# Side-chain swaps in a minibinder for inosine triphosphate pyrophosphatase

The target is a fungal inosine triphosphate pyrophosphatase, an enzyme that clears noncanonical purine nucleotides from the cell. The site is a patch of helices and loops, mixing hydrophobic and polar side chains.

Target sequence: MAPPVVNFITGNANKLAEVKAILEPAGIAVRSQALDLPEIQGSLEEVARAKCRAAADHVGGPVLVEDTSLCFNALNGLPGPYIEGEGICVLTEVGGVGSKWFMKSIGHEGLNNLLAAYDDKSAQVVSTFGFSRGPGHEILLFQGRTNGKIVPARGPAYFGWDPIFEYNGQTYAEMDRVEKNKISNRFKALEKLREWMEGGMKE

Starting binder, 78 residues: GFFLEKVLLVILIVMGRYFLKKFSKKKRDKILKDLKKERKIVKKELKKLKGKKGGKKQAYKFFIEQIEKFMKEIKDLN

The two are predicted to dock like this:
């Protein structure tokens, strides 16, 4: 029997390496494809669903997509109710789609500066995977969350905001990759995906 | 509070860079006028921290930098 194969839609080599390290030992083969997909504003779930739908429509078959959000508790993170309407929209951009845009625009130091007036540096990172069998199929979401705090950057700067997110005294960038993959938001989300696949992949 | 308002302003600036080309010249001119006001306000608050050290002072300098970068981007399109 051929092993199950997941087509992970990403242009991020570090994400791909982490997904492979988690899924392939479980017997799930991972291939990848990079696509320029529309970015929307919305909740973490809305963003992941839209990305997954666009990817499935483009590929014409099964796809896996992922969005990662960095949520600052002092800014009442996302998806908490801060102020109706306008506030939710702004915080969704900060915590959801916008975390990658913010890294590009303001960097590690800029992200720390958003919290400069707050003693509470605690944060939560969220991975939201979306899976679809193809156009017209249901989109399933698998989420994982890890609590930590925002610190001045430490460790290698190869993987986004990893240098500023500290878990148990080490930033993600400082952690051994095997140890990171045991506690990360991405691992927790993929564990749910793996369990769903082993349970018969019911929509 | 004042600090949160300027954090939200920086968030809007980051988002605005993404949509800058979609704004009309009239809208870009209004944004530029508002940014000049905000820059003045943040500079005034920064002066109140003269001689102090801390994250708040660093953050206000950062807010001014983001405002000025966005103003320059708008002027370059006009």
């Amino acid at each position: 029997m051929a092993p199950p194969v997941v087509n992970f839609i990403t242009g991020n080599a570090n994400k791909l390496a982490e997904v492979k390290a988690i899924l392939e030992p479980a017997g799930i083969a991972v291939r990848s494809q990079a696509l320029d997909l529309p970015e929307i504003q919305g909740s973490l779930e809305e963003v992941a669903r839209a990305k997954c739908r666009a990817a499935a429509d483009h590929v014409g078959g099964p796809v896996l997509v992922e969005d990662t959000s960095l949520c600052f508790n002092a800014l009442n993170g996302l998806p908490g109710p801060y102020i109706e309407g306008e506030g939710i929209c702004v915080l969704t951009e900060v915590g959801g789609v916008g975390s990658k845009w913010f890294m590009k625009s303001i960097g590690h130091e800029g992200l720390n500066n958003l919290l400069a007036a707050y003693d509470d540096k605690s944060a939560q990172v969220v991975s939201t995977f979306g899976f679809s069998r193809g156009p017209g199929h249901e989109i399933l979401l698998f989420q994982g969350r890890t609590n930590g705090k925002i610190v001045p950057a430490r460790g290698p700067a190869y993987f986004g905001w990893d240098p500023i997110f500290e878990y148990n005294g080490q930033t993600y960038a400082e952690m051994d990759r095997v140890e990171k993959n045991k506690i990360s938001n991405r691992f927790k989300a993929l564990e749910k995906l793996r369990e769903w696949m082993e349970g018969g992949m019911k929509e | 509070g004042f600090f949160l308002e300027k954090v939200l302003l920086v968030i809007l600036i980051v988002m605005g860079r993404y949509f800058l080309k979609k704004f009309s010249k009239k809208k870009r001119d209004k944004i530029l006028k508002d940014l000049k006001k905000e820059r003045k306000i943040v500079k005034k608050e920064l002066k109140k921290l003269k001689g102090k050290k801390g994250g708040k002072k660093q953050a206000y300098k950062f807010f001014i930098e983001q405002i000025e970068k966005f103003m320059k981007e708008i002027k370059d399109l006009n």

Nothing here comes from a binding experiment; every structure and outcome is a prediction. Each step makes swaps in the parent, meaning the best binder so far, and is compared with it.

Step 1. In binder helix 3, Lys56 rests on target Ala117, while Ala59 grazes target Asn113 and Ala116. Is Lys56 to Ser, with Ala59 to Gly, a favourable change? Result: No, it is predicted to be unfavourable, and the parent stays. The variant cannot be placed reliably on the target. Lost packing could contribute, as could glycine's tendency to loosen a helix.

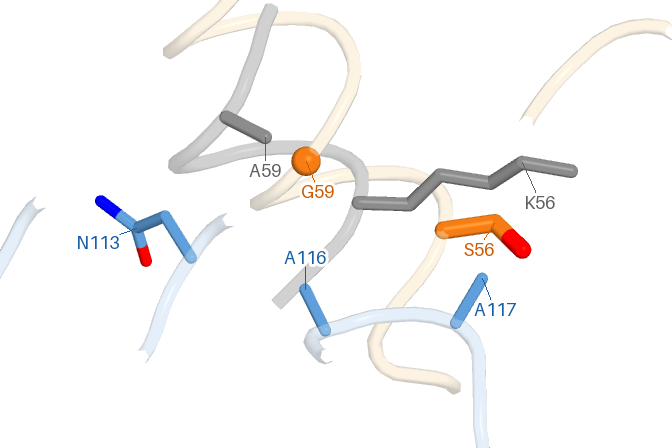
Lys56 to Ser and Ala59 to Gly near target Asn113, Ala116 and Ala117, with old side chains gray, new ones orange and target residues blue. Here and below, any dashes link polar atoms that lie close in one sampled model; the text goes by what most predictions agree on, which may be fewer bonds.

Step 2. Also in helix 3, Gln58 hydrogen-bonds to target Asn113, and Gln66 brushes target Ser105 and Ile106. Does swapping Gln58 to Tyr and Gln66 to Tyr make binding poorer or stronger? Result: Poorer, by prediction, so neither swap is kept. No dependable binding pose emerges. Rigid rings may fit this partly polar surface less easily than flexible amides.

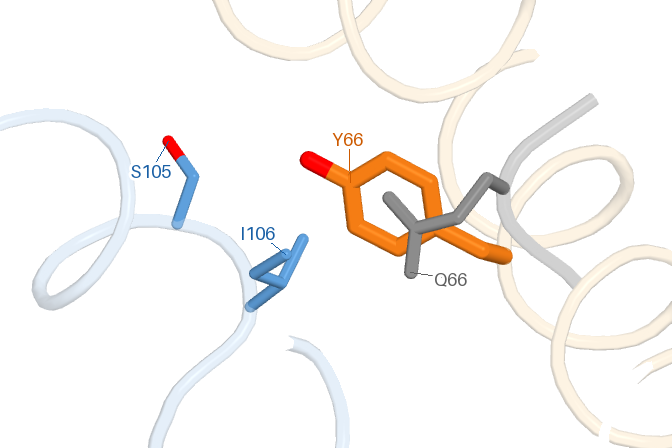
Gln66 to Tyr beside target Ser105 and Ile106.

Step 3. In binder helix 1, Val7 sits against target Leu75 and Leu114, and Tyr18 against target Trp101. Would Val7 to Met, with Tyr18 to Phe, disrupt binding? Result: Yes, modelled binding suffers, and the parent stands. The new contacts are uncertain. Methionine may be too long for valine's space, or the tyrosine hydroxyl may matter; the pair cannot separate these ideas.

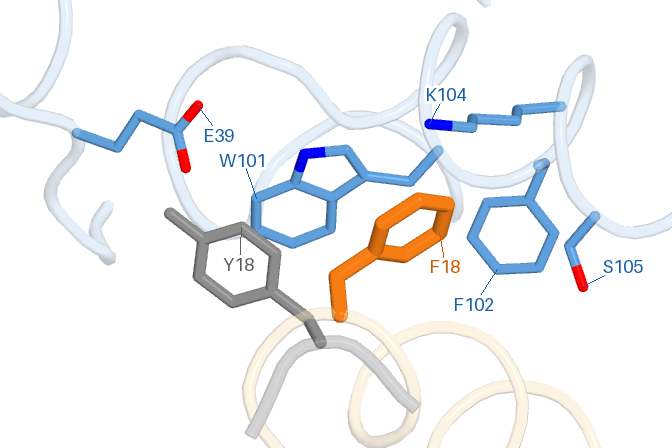
Tyr18 to Phe with target Glu39, Trp101, Phe102, Lys104 and Ser105.

Step 4. Binder Val7 still meets target Leu75 and Leu114, and Gln58 bonds to target Asn113. What is Val7 to Met, with Gln58 to Arg, likely to do to binding? Result: It is expected to diminish it, and the pair is dropped. Again the pose is unresolved. Met7 is common to this step and the previous one, which casts suspicion on it without isolating it.

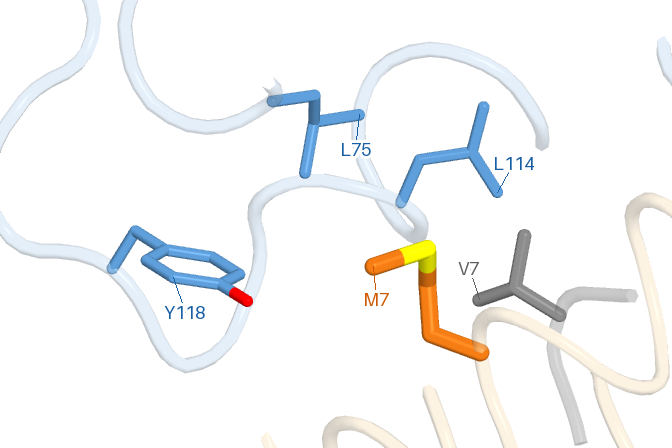
Val7 to Met among target Leu75, Leu114 and Tyr118.

Step 5. Binder Leu4 just reaches target Leu75 and Tyr118, while Phe62 lies across target Ile106, Gly110 and Asn113. Does Leu4 to Met, with Phe62 to Leu, gain or lose affinity? Result: It loses predicted affinity, so the parent remains. The variant has no trustworthy placement. Glycine leaves a flat spot on a helix, and a ring plausibly covers target Gly110 better than branched leucine does.

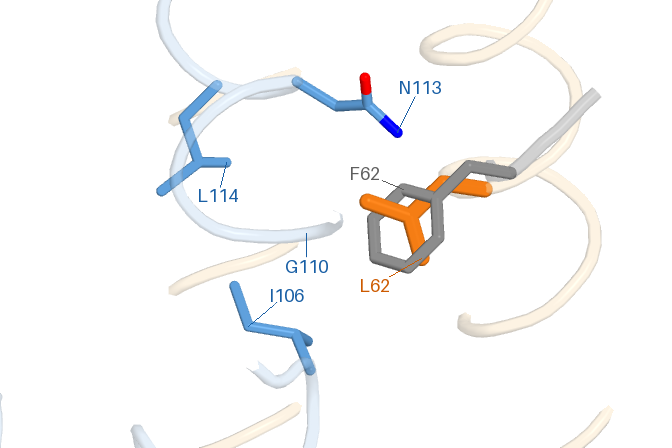
Phe62 to Leu facing target Ile106, Gly110, Asn113 and Leu114.

Step 6. In helix 1, Leu4 lightly touches target Leu75 and Tyr118, and Met15 skims target Gln41 and Glu93. Is Leu4 to Met, with Met15 to Phe, favourable? Result: It is predicted to be about neutral, and the parent is retained. Met4 settles on target Leu75, Phe15 meets target Tyr82, Leu91 and Phe102, and binder Val14 picks up target Trp101. The contacts do not explain why this extra hydrophobic packing brings no clear gain.

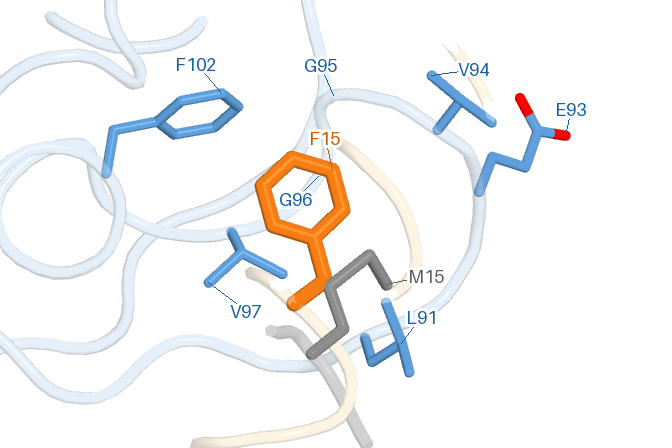
Met15 to Phe near target Leu91, Glu93, Val94, Val97 and Phe102.

Step 7. Binder Leu4 remains at the fringe of target Leu75 and Tyr118, with Gln58 bonded to target Asn113. Does Leu4 to Met, with Gln58 to Arg, make binding poorer or stronger? Result: Stronger, by prediction, and this becomes the parent. Met4 packs against target Leu75, and binder Val14 gains target Trp101. Arg58 gives up the hydrogen bond and only grazes target Glu109 and Asn113, though its positive charge may suit the glutamate. Both swaps have also appeared in losing pairs, so neither earns the credit alone.

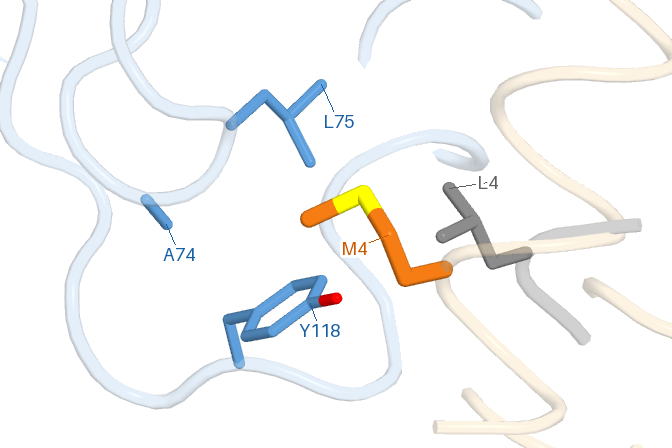
Leu4 to Met beside target Ala74, Leu75 and Tyr118.

Step 8. Binder Tyr18 leans on target Trp101, and Phe62 covers target Ile106, Gly110 and Asn113. Would Tyr18 to Trp, with Phe62 to Lys, disrupt binding? Result: Yes, predicted binding is severely disrupted, and both are discarded. With no reliable pose, the cause is a guess: lysine puts a charge where a nonpolar ring lay, and tryptophan may crowd target Trp101.

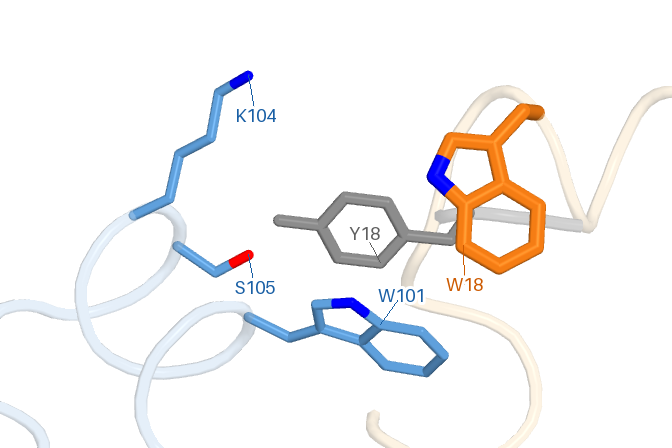
Tyr18 to Trp, overlaid on the parent's pose, with target Trp101, Lys104 and Ser105.

Step 9. Lys22, in binder helix 1, has no lasting target contact, and Arg58 brushes target Glu109 and Asn113. What is Lys22 to Glu, with Arg58 to Lys, likely to do? Result: Likely nothing; computed binding is comparable, and the parent stays. Lys58 forms a salt bridge with target Glu109, binder Arg17 hydrogen-bonds to target Ser105, and Glu22 stays free of the target. Exposed polar pairs compete with water, which may limit their value.

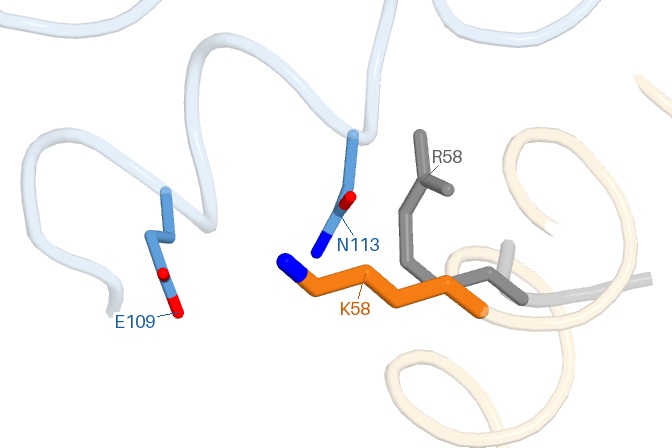
Arg58 to Lys with target Glu109 and Asn113.

Step 10. Binder Val7 nestles against target Leu75 and Leu114, while Gln66 skims target Ser105 and Ile106. Does Val7 to Phe, with Gln66 to Leu, gain or lose affinity? Result: It loses a great deal of predicted affinity and is set aside. The pose is undetermined. Every enlargement of Val7 has come in a losing pair, suggesting a tight space, although losing polar Gln66 could also hurt.

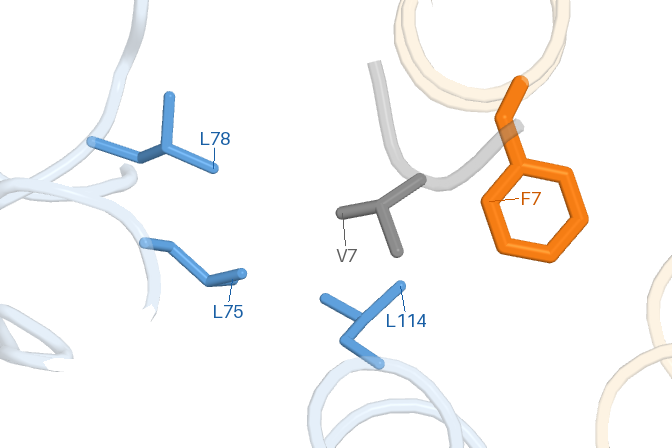
Val7 to Phe, overlaid on the parent's pose, with target Leu75, Leu78 and Leu114.

Step 11. In helix 1, Leu8 rests on target Leu78, and Met15 now has no steady partner. Is Leu8 to Met, with Met15 to Arg, favourable? Result: Yes, it is predicted to be favourable, giving a new parent. Met8 spans target Leu78 and Tyr82, and Arg15 hydrogen-bonds to the backbone of target Val94 and Gly95. The binder shifts: its Val14 backbone bonds to target Trp101, Tyr18 meets target Val97, Lys56 meets target Ala117, and Phe19 leaves target Trp101. Arginine's reach and hydrogen-bond donors probably suit the loop's carbonyls, though Met8 may share the credit.

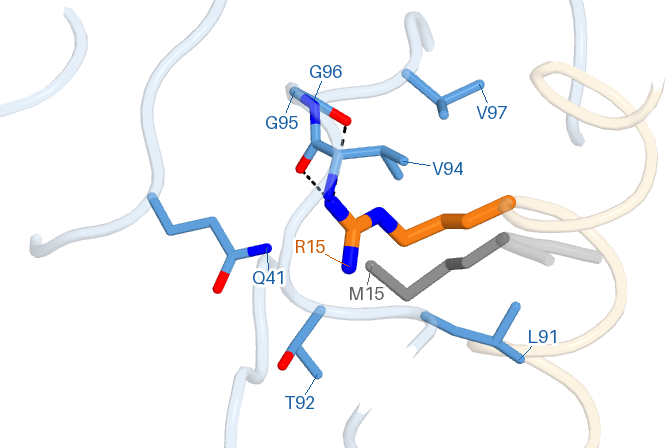
Met15 to Arg near target Gln41, Val94, Gly95 and Val97.

Step 12. Binder Arg15 holds the backbone of target Val94 and Gly95, while Arg58 just reaches target Asn113. Does Arg15 to Met, with Arg58 to Gln, make binding poorer or stronger? Result: Poorer, by prediction, so both arginines stay. Gln58 hydrogen-bonds to target Glu109 and Asn113, but Met15 merely brushes target Gln41 and Tyr82. Binder Val14 loses its bond to target Trp101, and Tyr18 loses target Val97. The glutamine's bonds seemingly fail to make up for releasing the loop.

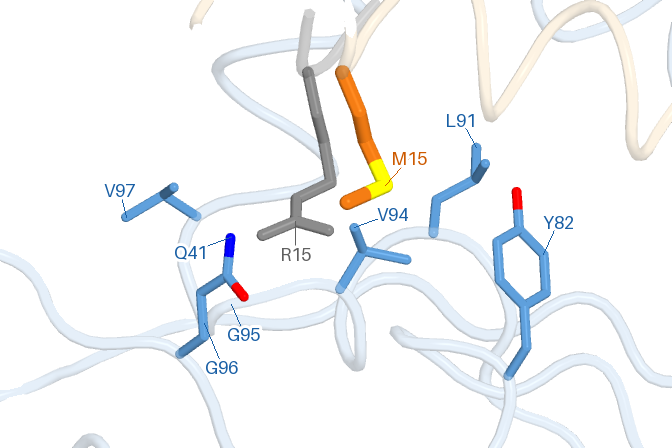
Arg15 to Met near target Gln41, Tyr82, Val94 and Gly95.

Step 13. Binder Arg15 bonds to the target backbone at Val94 and Gly95, and Lys56 lies on target Ala117. Would Arg15 to Trp, with Lys56 to Met, disrupt binding? Result: Yes, modelled binding weakens, and the parent is unchanged. The pose shifts, with Trp15 against target Gln41 and Met56 keeping target Ala117. Losing the loop hydrogen bonds is the likelier cause, consistent with step 12.

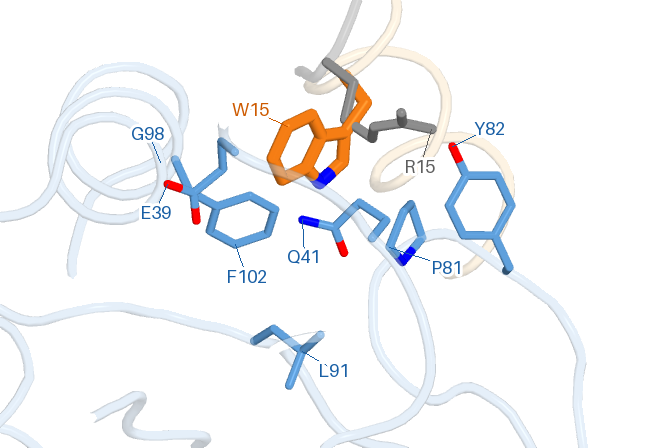
Arg15 to Trp among target Gln41, Tyr82, Leu91 and Phe102.

Step 14. In helix 1, Leu12 contacts target Ile88 and Leu91, and Phe19 covers target Val94, Gly95 and Val97. What is Leu12 to Arg, with Phe19 to Tyr, likely to do? Result: It is expected to enhance binding, and both swaps carry forward. Tyr19 keeps target Val97 and hydrogen-bonds to target Glu39 and the Gly95 backbone, while Arg12 has no steady partner. Binder Met4 gains target Leu78, and Arg15 gains target Gln41. The added hydroxyl may help by supplying polar bonds without sacrificing the ring.

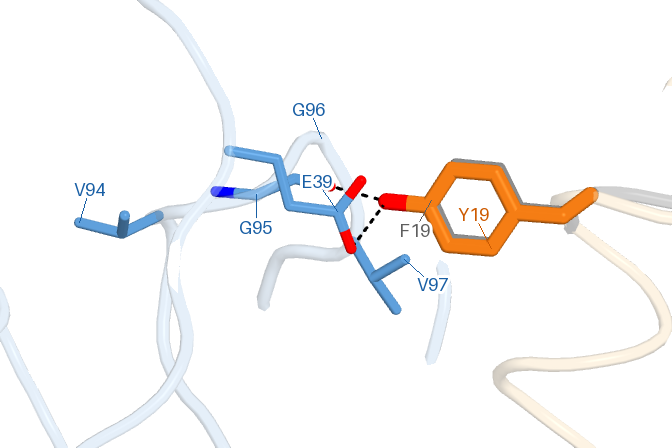
Phe19 to Tyr with target Glu39, Val94, Gly95 and Val97.

Step 15. Neither Glu45, in binder helix 2, nor Lys75, in helix 3, makes lasting contact with the target. Does Glu45 to Lys, with Lys75 to Glu, gain or lose affinity? Result: It gains predicted affinity and becomes the parent. Both new residues remain off the interface. Elsewhere, the binder's Met4 backbone bonds to target Tyr118, Arg17 bonds to target Ser105, Arg58 meets target Ala116, and Lys56 leaves target Ala117. The effect is presumably indirect; the contacts do not show how it arises.

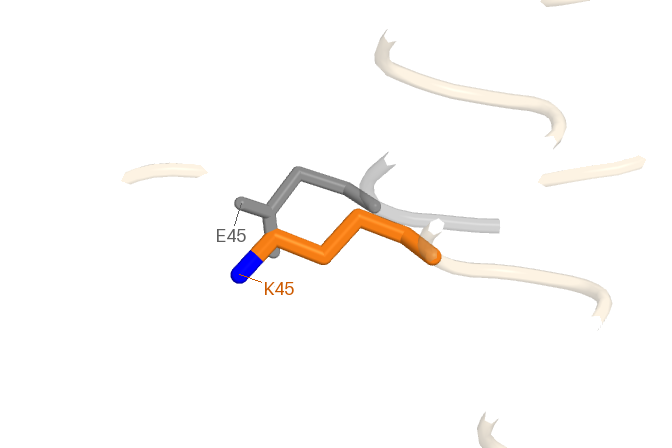
Glu45 to Lys, with no target residue close enough to draw.

The design from step 15 is the best overall, predicted to bind far better than the start, with a confidently modelled interface. It carries Met4, Met8, Arg12, Arg15, Tyr19, Lys45, Arg58 and Glu75.

Final binder: GFFMEKVMLVIRIVRGRYYLKKFSKKKRDKILKDLKKERKIVKKKLKKLKGKKGGKKRAYKFFIEQIEKFMKEIEDLN

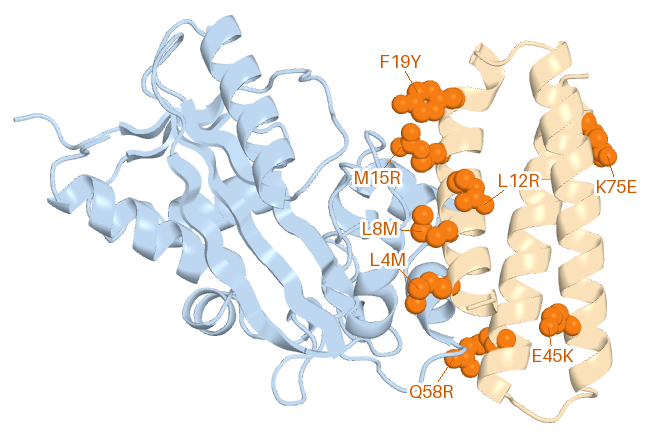
The whole final complex, with the target pale blue, the binder pale orange and side chains that differ from the start as orange spheres.

For this target, the predictions favour a hydrophobic stripe along binder helix 1. Phe3 covers target Ala117 and Tyr118, Val7 meets target Leu75 and Leu114, and Val10 shares that last leucine. Ile11 sits on target Val90 and Phe102, Val14 on target Phe102 and Ser105, and Tyr18 on target Val97 and Trp101. From helix 3, the Phe62 ring lies over target Gly110, and the long Arg58 side chain rests on target Asn113 and Ala116, despite the like charge of target Lys121 nearby.

Around that core, the predictions favour flexible methionines at binder positions 4 and 8 and hydrogen-bond donors at 15, 17 and 19. Arginine is the best-supported choice at 15, although in the final model it packs against target Val97, and neither its earlier loop bonds nor those of Tyr19 feature among the main contacts. Since every swap comes paired, the cautions are inferences: avoid enlarging Val7, removing the ring at 62, or trading Arg15 for a hydrophobic side chain.